# Exploring a minibinder against a Herpetosiphon NUDIX hydrolase

Target, a NUDIX hydrolase from Herpetosiphon: MATLRHTRYQVAIMDHDCLLLIRFASATTTFWLLPGGGREPDESENDCLIREAWEELGVRIVVEGLILHQQDQPDQTYQAFKTYRCRIIEGTPQPGYETINPNDPSAGIVEVGWVDLTAPETWPALIVNNLYTFKLLQQLRQSLGYV

Starting binder: MDDAIVEVYEGNKVSKMTLEELEDELDDIKEYVKEKGQAAFVVIYYPDGSFEIYAFLYNPDTDEVYVLGEKYR

Folding the sequences together gives this model.
Amino acid sequence: MATLRHTRYQVAIMDHDCLLLIRFASATTTFWLLPGGGREPDESENDCLIREAWEELGVRIVVEGLILHQQDQPDQTYQAFKTYRCRIIEGTPQPGYETINPNDPSAGIVEVGWVDLTAPETWPALIVNNLYTFKLLQQLRQSLGYV
Amino acid sequence: MDDAIVEVYEGNKVSKMTLEELEDELDDIKEYVKEKGQAAFVVIYYPDGSFEIYAFLYNPDTDEVYVLGEKYR
């Protein structure tokens, strides 16, 4: 039972109809996902989202509201995912520096990009060929009213 | 009309259709996946706001197309 860090808090930064994604890359894999992470002890959900946006993107955000709550996910680290609509109030998003895997120091956030939620035909090939990212985007399109 | 709306994703090609039309396209979707070795997705949006995603995936070891589905409220 157990999983106090077992919600991933995800930052869905919107600018008009476009959603911000980060690309994770390692020696063996790469895929697009939302910025985010787990809460630290005594951290509110809101403060977690603000911290993760700063650490991963170098931006200040405001949190606008919960848009997606996924429970019972098949993930070894997280049991649940909560995604919040956010807006940048300061800064230009760029990949932050962090050590993700000491056994693969090249692993990390390598790219920031925007996807147009009104125009899935414009999405990059890595997204339309990746089941995880595609499912995430379709759930977000539904919850944000784009479908 | 009050029927579900279907989107079929074959790479960057996005086709909209009805459930009735989807039945006629299933063999072509599977053939695309097998010929390209790339996924295709079918998203079905229902009038009540629920939706389903079906991934059509190629298994190169068996030379077969298989389908994974998930429903969303």

All structures and binding effects described here are computed, not measured.

## The loops and the fourth strand

Does N12D reduce how well the binder holds the target?

Prediction: Yes, the hold is reduced. The binder's loop residue Asn12 hydrogen-bonds to the backbone of target Trp123, whereas Asp12 loses that bond and only grazes target Glu121. A negative charge beside a glutamate may add to the cost.

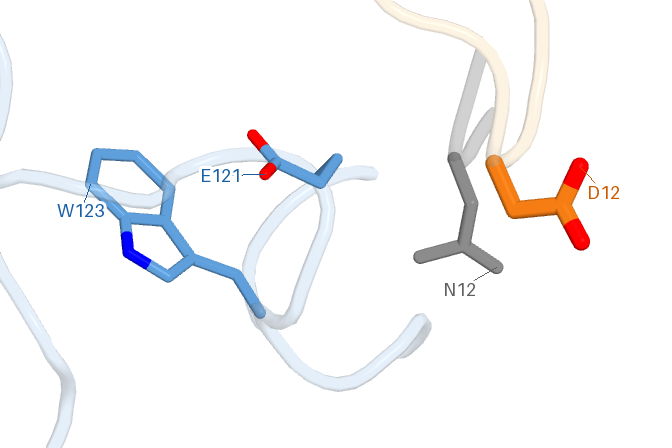
N12D near target Glu121 and Trp123, with the old side chain gray, the new one orange and target residues blue. Each close-up shows one of several predicted models, with close polar atoms joined by dashes; the text counts only contacts that most of the models share.

Can the I53E variant out-bind the working design?

Prediction: No, it falls far short. Ile53, on the binder's fourth strand, rests against target Phe134, Lys135 and Gln138. With glutamate there, no reliable complex emerges, probably because burying a charge against this helix outweighs any attraction to the lysine.

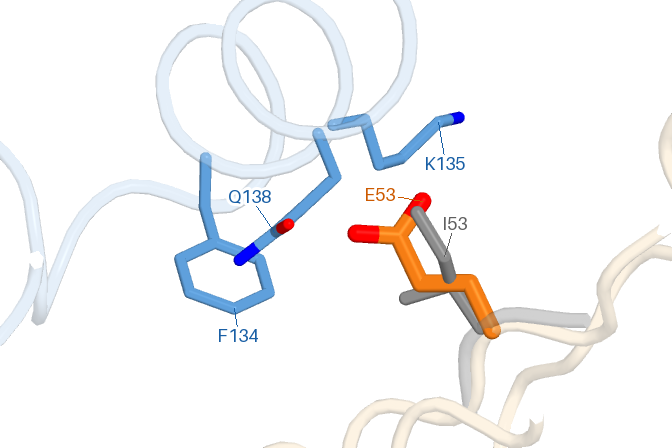
I53E laid onto the earlier design's pose, with target Phe134, Lys135 and Gln138.

Would you expect R73N to help the binder engage the target?

Prediction: No, engagement seems unaffected. Neither arginine nor asparagine makes a lasting target contact from the binder's last position. The starting sequence remains the working design.

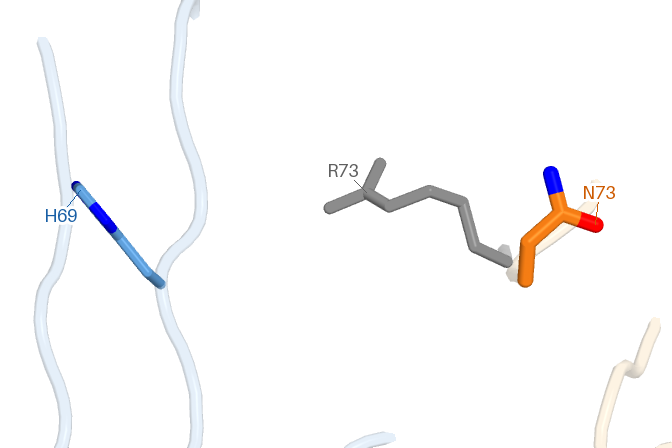
R73N, shown with target His69.

Does F51H loosen the binder's grip?

Prediction: Yes, greatly. Phe51, also on the fourth strand, lies across target Gln138, Gln139 and Gln142, and the histidine variant has no dependable placement. Although glutamines have polar tips, their carbon stems may suit a broad nonpolar ring better than a smaller, polar one.

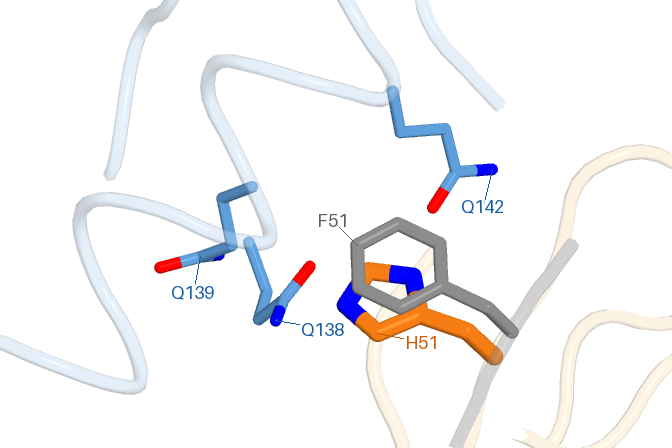
F51H, shown with target Gln138, Gln139 and Gln142.

## The strands facing the target's helices

Can a variant with Y9L, V14I and Y72I out-bind the working design?

Prediction: No, it falls well behind, and its position on the target is uncertain. In the working design, first-strand Tyr9 touches target Pro120 and Phe134 and hydrogen-bonds to Gln138 and Arg141. Binder Val14 meets target Pro120 and Glu121, and binder Tyr72 meets target Gln139. Leucine cannot make Tyr9's side-chain bonds, a plausible cause, but the three effects cannot be separated.

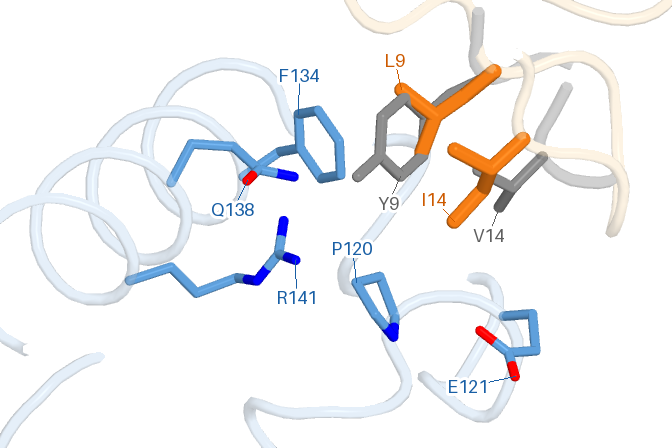
Y9L and V14I, shown with target Pro120, Glu121, Phe134, Gln138 and Arg141.

Should F41D and E70R together help engagement?

Prediction: No, they should hinder it severely. Phe41, on the binder's third strand, covers target Leu131 and Phe134, while fifth-strand Glu70 forms a salt bridge with target Lys135. The variant yields no trustworthy complex. Either a charge on the hydrophobic patch or an arginine facing the lysine could be responsible.

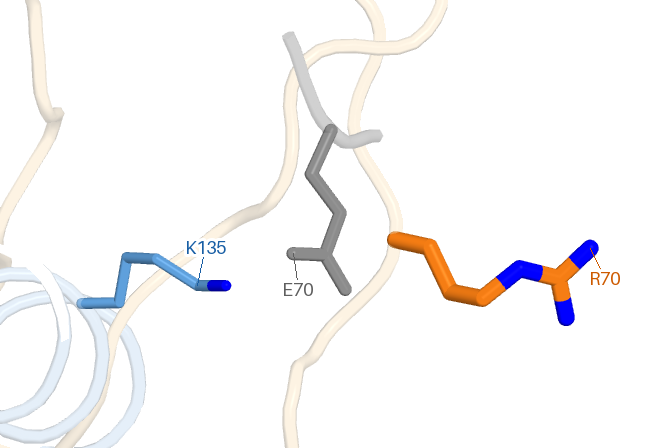
E70R laid onto the earlier design's pose, with target Lys135.

Do Y72F and R73Q reduce the binder's hold?

Prediction: No, the hold becomes firmer, and both mutations enter the working design. Binder Tyr72 touches target Gln139, while Phe72 reaches Lys135 as well. Binder position 73 still makes no lasting contact. The ring's wider contact is the likelier explanation, though this step does not isolate it.

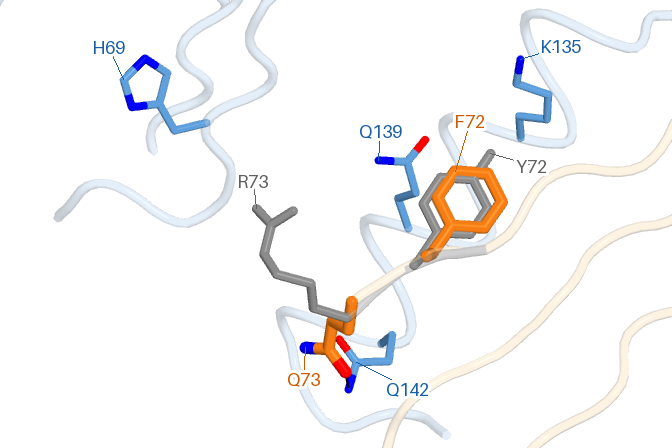
Y72F and R73Q, shown with target His69, Lys135, Gln139 and Gln142.

Can the Y45W variant out-bind the working design?

Prediction: Yes, by a wide margin, and Trp45 is carried forward. On the binder's third strand, Tyr45 hydrogen-bonds to target Gln138 and touches Val147. Tryptophan gives up the bond but spreads over Gln138, Gln142 and Val147. Covering more surface appears to be worth more here than that polar link.

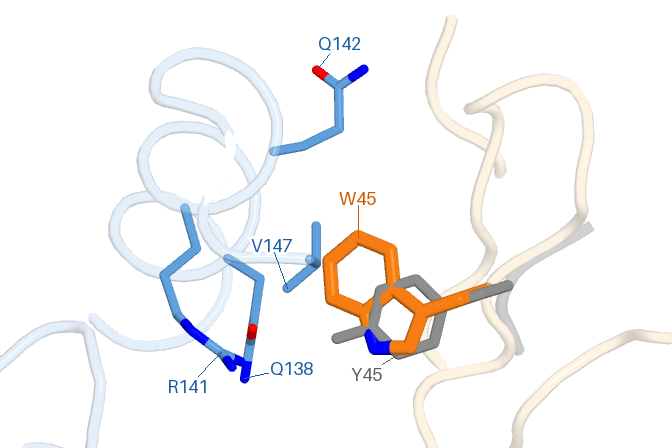
Y45W, shown with target Gln138, Arg141, Gln142 and Val147.

## Around target Leu131 and Lys135

Would you expect E70K to help the binder engage?

Prediction: No, it should be a major hindrance. Binder Glu70 pairs with target Lys135 and, in the working design, also hydrogen-bonds to target Gln73. Lys70 merely leans on that glutamine, and elsewhere binder Tyr9 loses its bond to target Arg141. Trading opposite charges for like ones probably explains much of the loss.

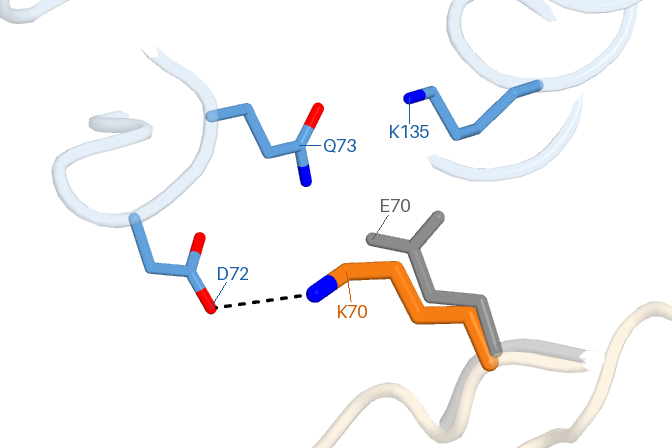
E70K, shown with target Asp72, Gln73 and Lys135.

Do Y9Q, F41Y and Q73E weaken the hold?

Prediction: Yes, sharply, and no convincing bound arrangement is found. In the working design, Tyr9 supplies a ring and two hydrogen bonds, Phe41 covers target Val128, Leu131 and Phe134, and the binder's Gln73 only brushes target Gln142. Losing the Tyr9 ring is again a suspect, but no single mutation can be blamed.

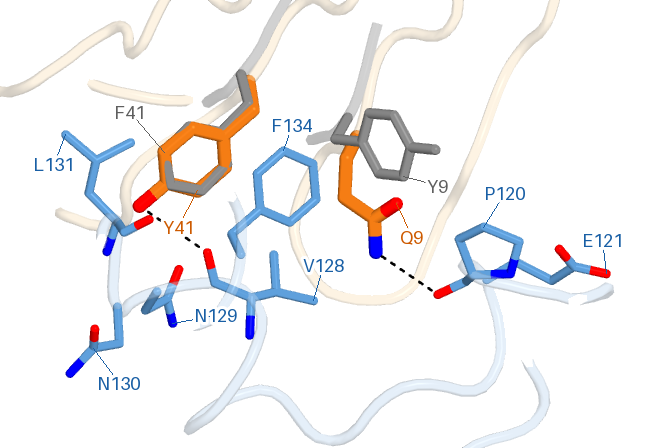
Y9Q and F41Y, shown with target residues including Pro120, Val128, Leu131 and Phe134.

Can G49A with F72G out-bind the working design?

Prediction: No, the pair falls short. Binder Ala49 keeps the backbone hydrogen bond that Gly49 makes to target Gln142. Binder Gly72 gains a backbone bond to target Gln139 but has no ring to lay against Lys135 and Gln139, which seems the more likely source of the loss.

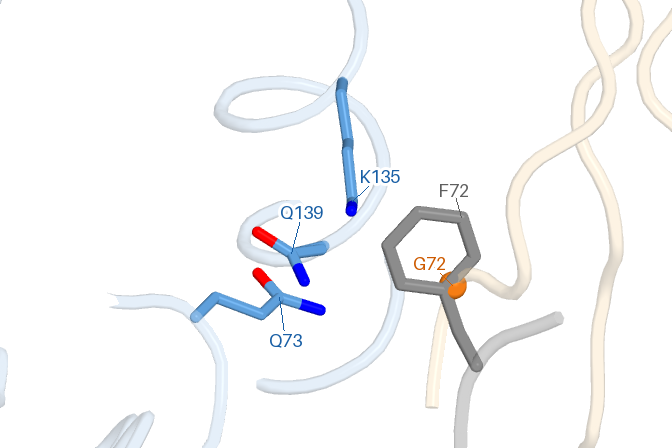
F72G, shown with target Gln73, Lys135 and Gln139.

Is E70W likely to help engagement?

Prediction: No, it should hinder it greatly, and the variant cannot be placed reliably. Tryptophan is bulky and lacks the carboxylate that links binder Glu70 to target Gln73 and Lys135. Since a neutral replacement also fares badly, avoiding repulsion seems insufficient here.

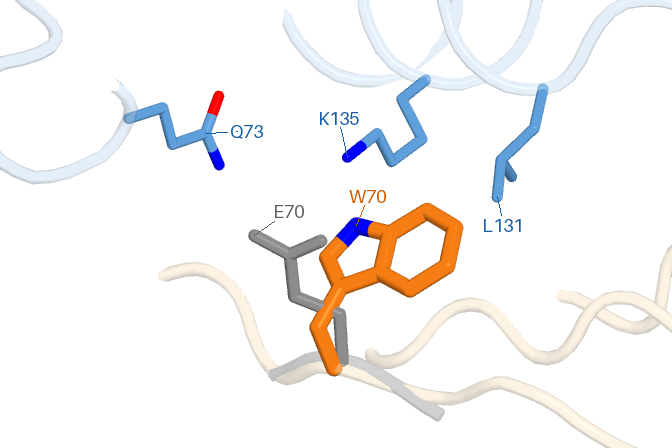
E70W laid onto the earlier design's pose, with target Gln73, Leu131 and Lys135.

Do A39I, F41Y and L68E reduce the binder's hold?

Prediction: No, the hold strengthens, and all three join the working design. In a binder loop, Ala39 scarcely reaches target Asn129, whereas Ile39 sits against Asn129 and Leu131. Tyr41 keeps the phenylalanine's contacts and adds a hydrogen bond to the backbone of target Val128. Binder Glu68 skims target Leu131, where Leu68 had no steady contact.

Meanwhile, binder Val43 and Ala55 lose touch with target Gln138 and Leu131, respectively. The credit cannot be divided, but this step suggests that F41Y was not the main trouble when combined with Y9Q and Q73E.

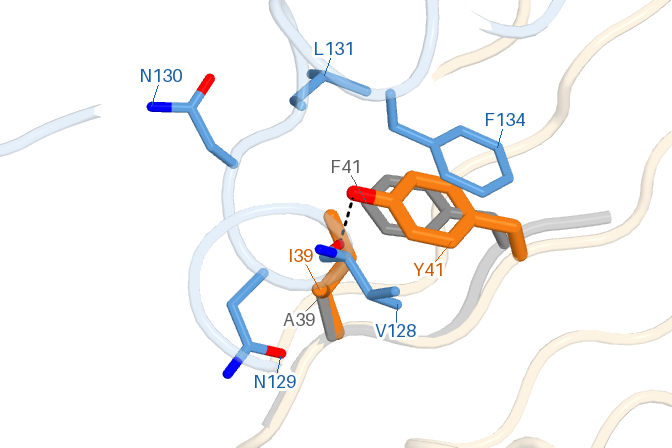
F41Y and A39I, shown with target Val128, Asn129, Asn130, Leu131 and Phe134.

Can Y41I with W45N out-bind the working design?

Prediction: No, it trails far behind. Binder Ile41 still meets target Leu131 and Phe134 but loses both the contact and the bond with Val128. Binder Asn45 only grazes target Val147, giving up the tryptophan's broad coverage. Binder Tyr9 loses both hydrogen bonds, and its new contact with target Val128, plus one between binder Ala55 and target Leu131, apparently cannot make up for the missing rings.

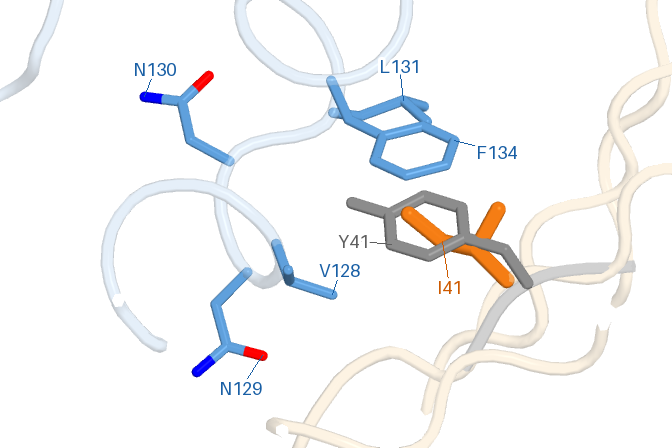
Y41I, shown with target Val128, Asn129, Asn130, Leu131 and Phe134.

Would you expect Y41N, I53Y and E70L to help?

Prediction: No, they should hinder engagement badly. Binder Asn41 keeps a bond to the target's Val128 backbone but otherwise rests only against Phe134. Binder Tyr53 trades target Gln138 for Leu131, and binder Leu70 touches target Lys135 without the salt bridge or the bond to target Gln73.

Binder residues 39, 43 and 55 gain contacts, while Tyr9 loses its bond to target Arg141. The result fits a need for Glu70 and a ring at binder position 41, without isolating either.

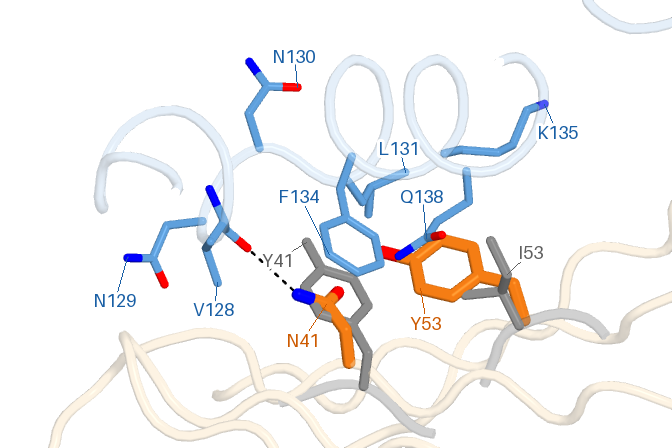
Y41N and I53Y, shown with target residues including Val128, Leu131, Phe134, Lys135 and Gln138.

## Near target Arg141 and the rim

Do E7Q and Q38R loosen the hold?

Prediction: Yes, it is reduced. Glu7, on the binder's first strand, forms a salt bridge with target Arg141, which neutral Gln7 hardly reaches. Binder loop position 38 only brushes target Asn129 with either residue, so the lost charge pair is the likelier cause.

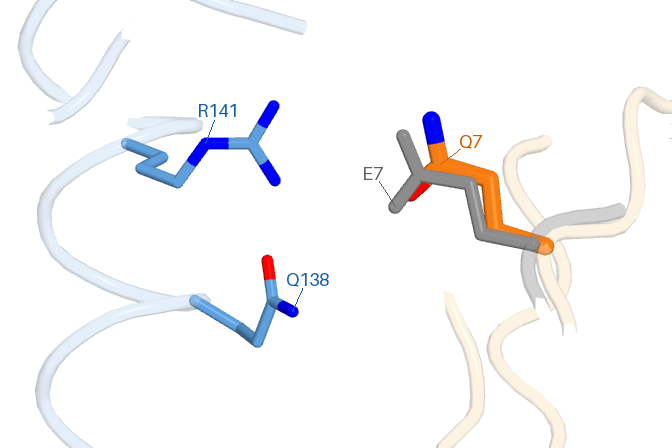
E7Q, shown with target Gln138 and Arg141.

Can N12G with E68D out-bind the working design?

Prediction: No, it ties, and neither mutation is kept. Before and after, binder positions 12 and 68 only skim target Glu121 and Leu131, respectively. Asn12 no longer bonds to target Trp123 in the working design, and glycine adds no charge, which may explain the contrast with N12D.

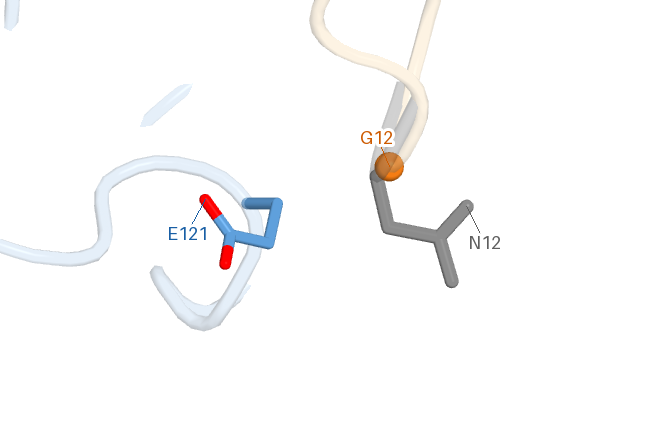
N12G, shown with target Glu121.

Should G49N help the binder engage?

Prediction: No, engagement seems unchanged, and Gly49 stays. This fourth-strand position bonds to target Gln142 through its own backbone, which asparagine does too, as alanine did. The side chain appears to matter little.

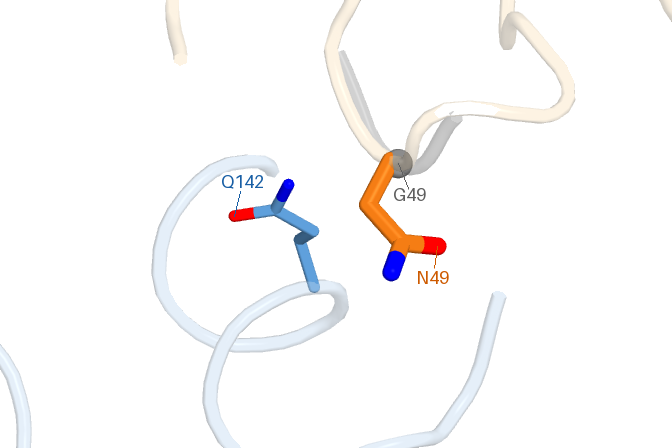
G49N, shown with target Gln142.

Do G11A, W45R and F72L reduce the binder's hold?

Prediction: Yes, substantially. Binder Arg45 hydrogen-bonds to target Gln138 and still touches Val147, but loses Gln142 and brings a positive charge close to Arg141. Binder Leu72 keeps the phenylalanine's partners, and loop position 11 grazes target Val128 either way. Elsewhere, binder Glu70 settles against target Lys135 and binder Ile53 loses target Phe134. Repulsion and lost coverage at position 45 are the most plausible causes, though neither is isolated.

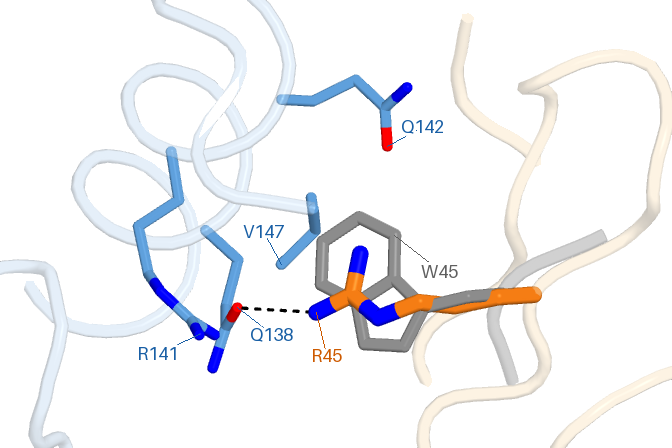
W45R, shown with target Gln138, Arg141, Gln142 and Val147.

## What this target wants from a binder

The best design carries A39I, F41Y, Y45W, L68E, Y72F and R73Q. It is predicted to bind far better than the starting binder, with a confidently modelled interface.

Final binder: MDDAIVEVYEGNKVSKMTLEELEDELDDIKEYVKEKGQIAYVVIWYPDGSFEIYAFLYNPDTDEVYVEGEKFQ

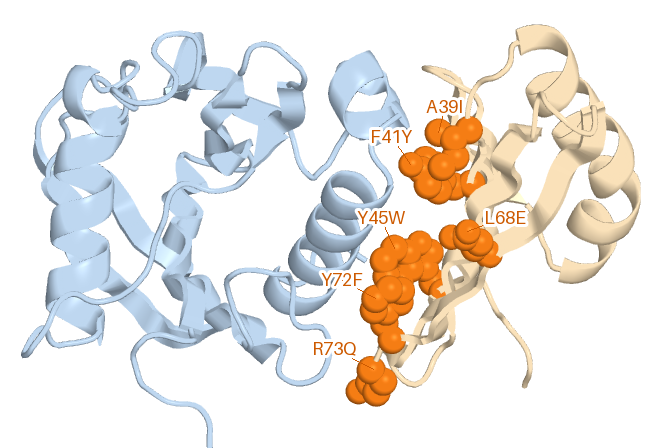
The final complex, with the target pale blue, the binder pale orange and side chains that differ from the start as orange spheres.

The predictions favor a sheet of aromatic and hydrophobic side chains laid over the target's helical surface from Val128 to Gln142. On the binder, Trp45 gives the clearest single gain, Phe51 covers the target's glutamines, and Ile53 rests by target Phe134. Evidence from combined mutations also supports Ile39, Phe72, and tyrosines at 9 and 41, where a ring comes with hydrogen bonding. Binder Val14 and Val43 add contacts whose individual worth is untested.

The predictions also favor acidic partners for the target's positive charges: binder Glu70 for Lys135 and, less certainly, binder Glu7 for Arg141. Binder positions 49 and 73 appear tolerant of the uncharged replacements tried alone.

They disfavor replacing Glu70, putting a charge at binder position 53 or histidine at 51, and placing aspartate at 12. Shrinking the interface rings, or setting a positive charge beside target Arg141, also looks costly.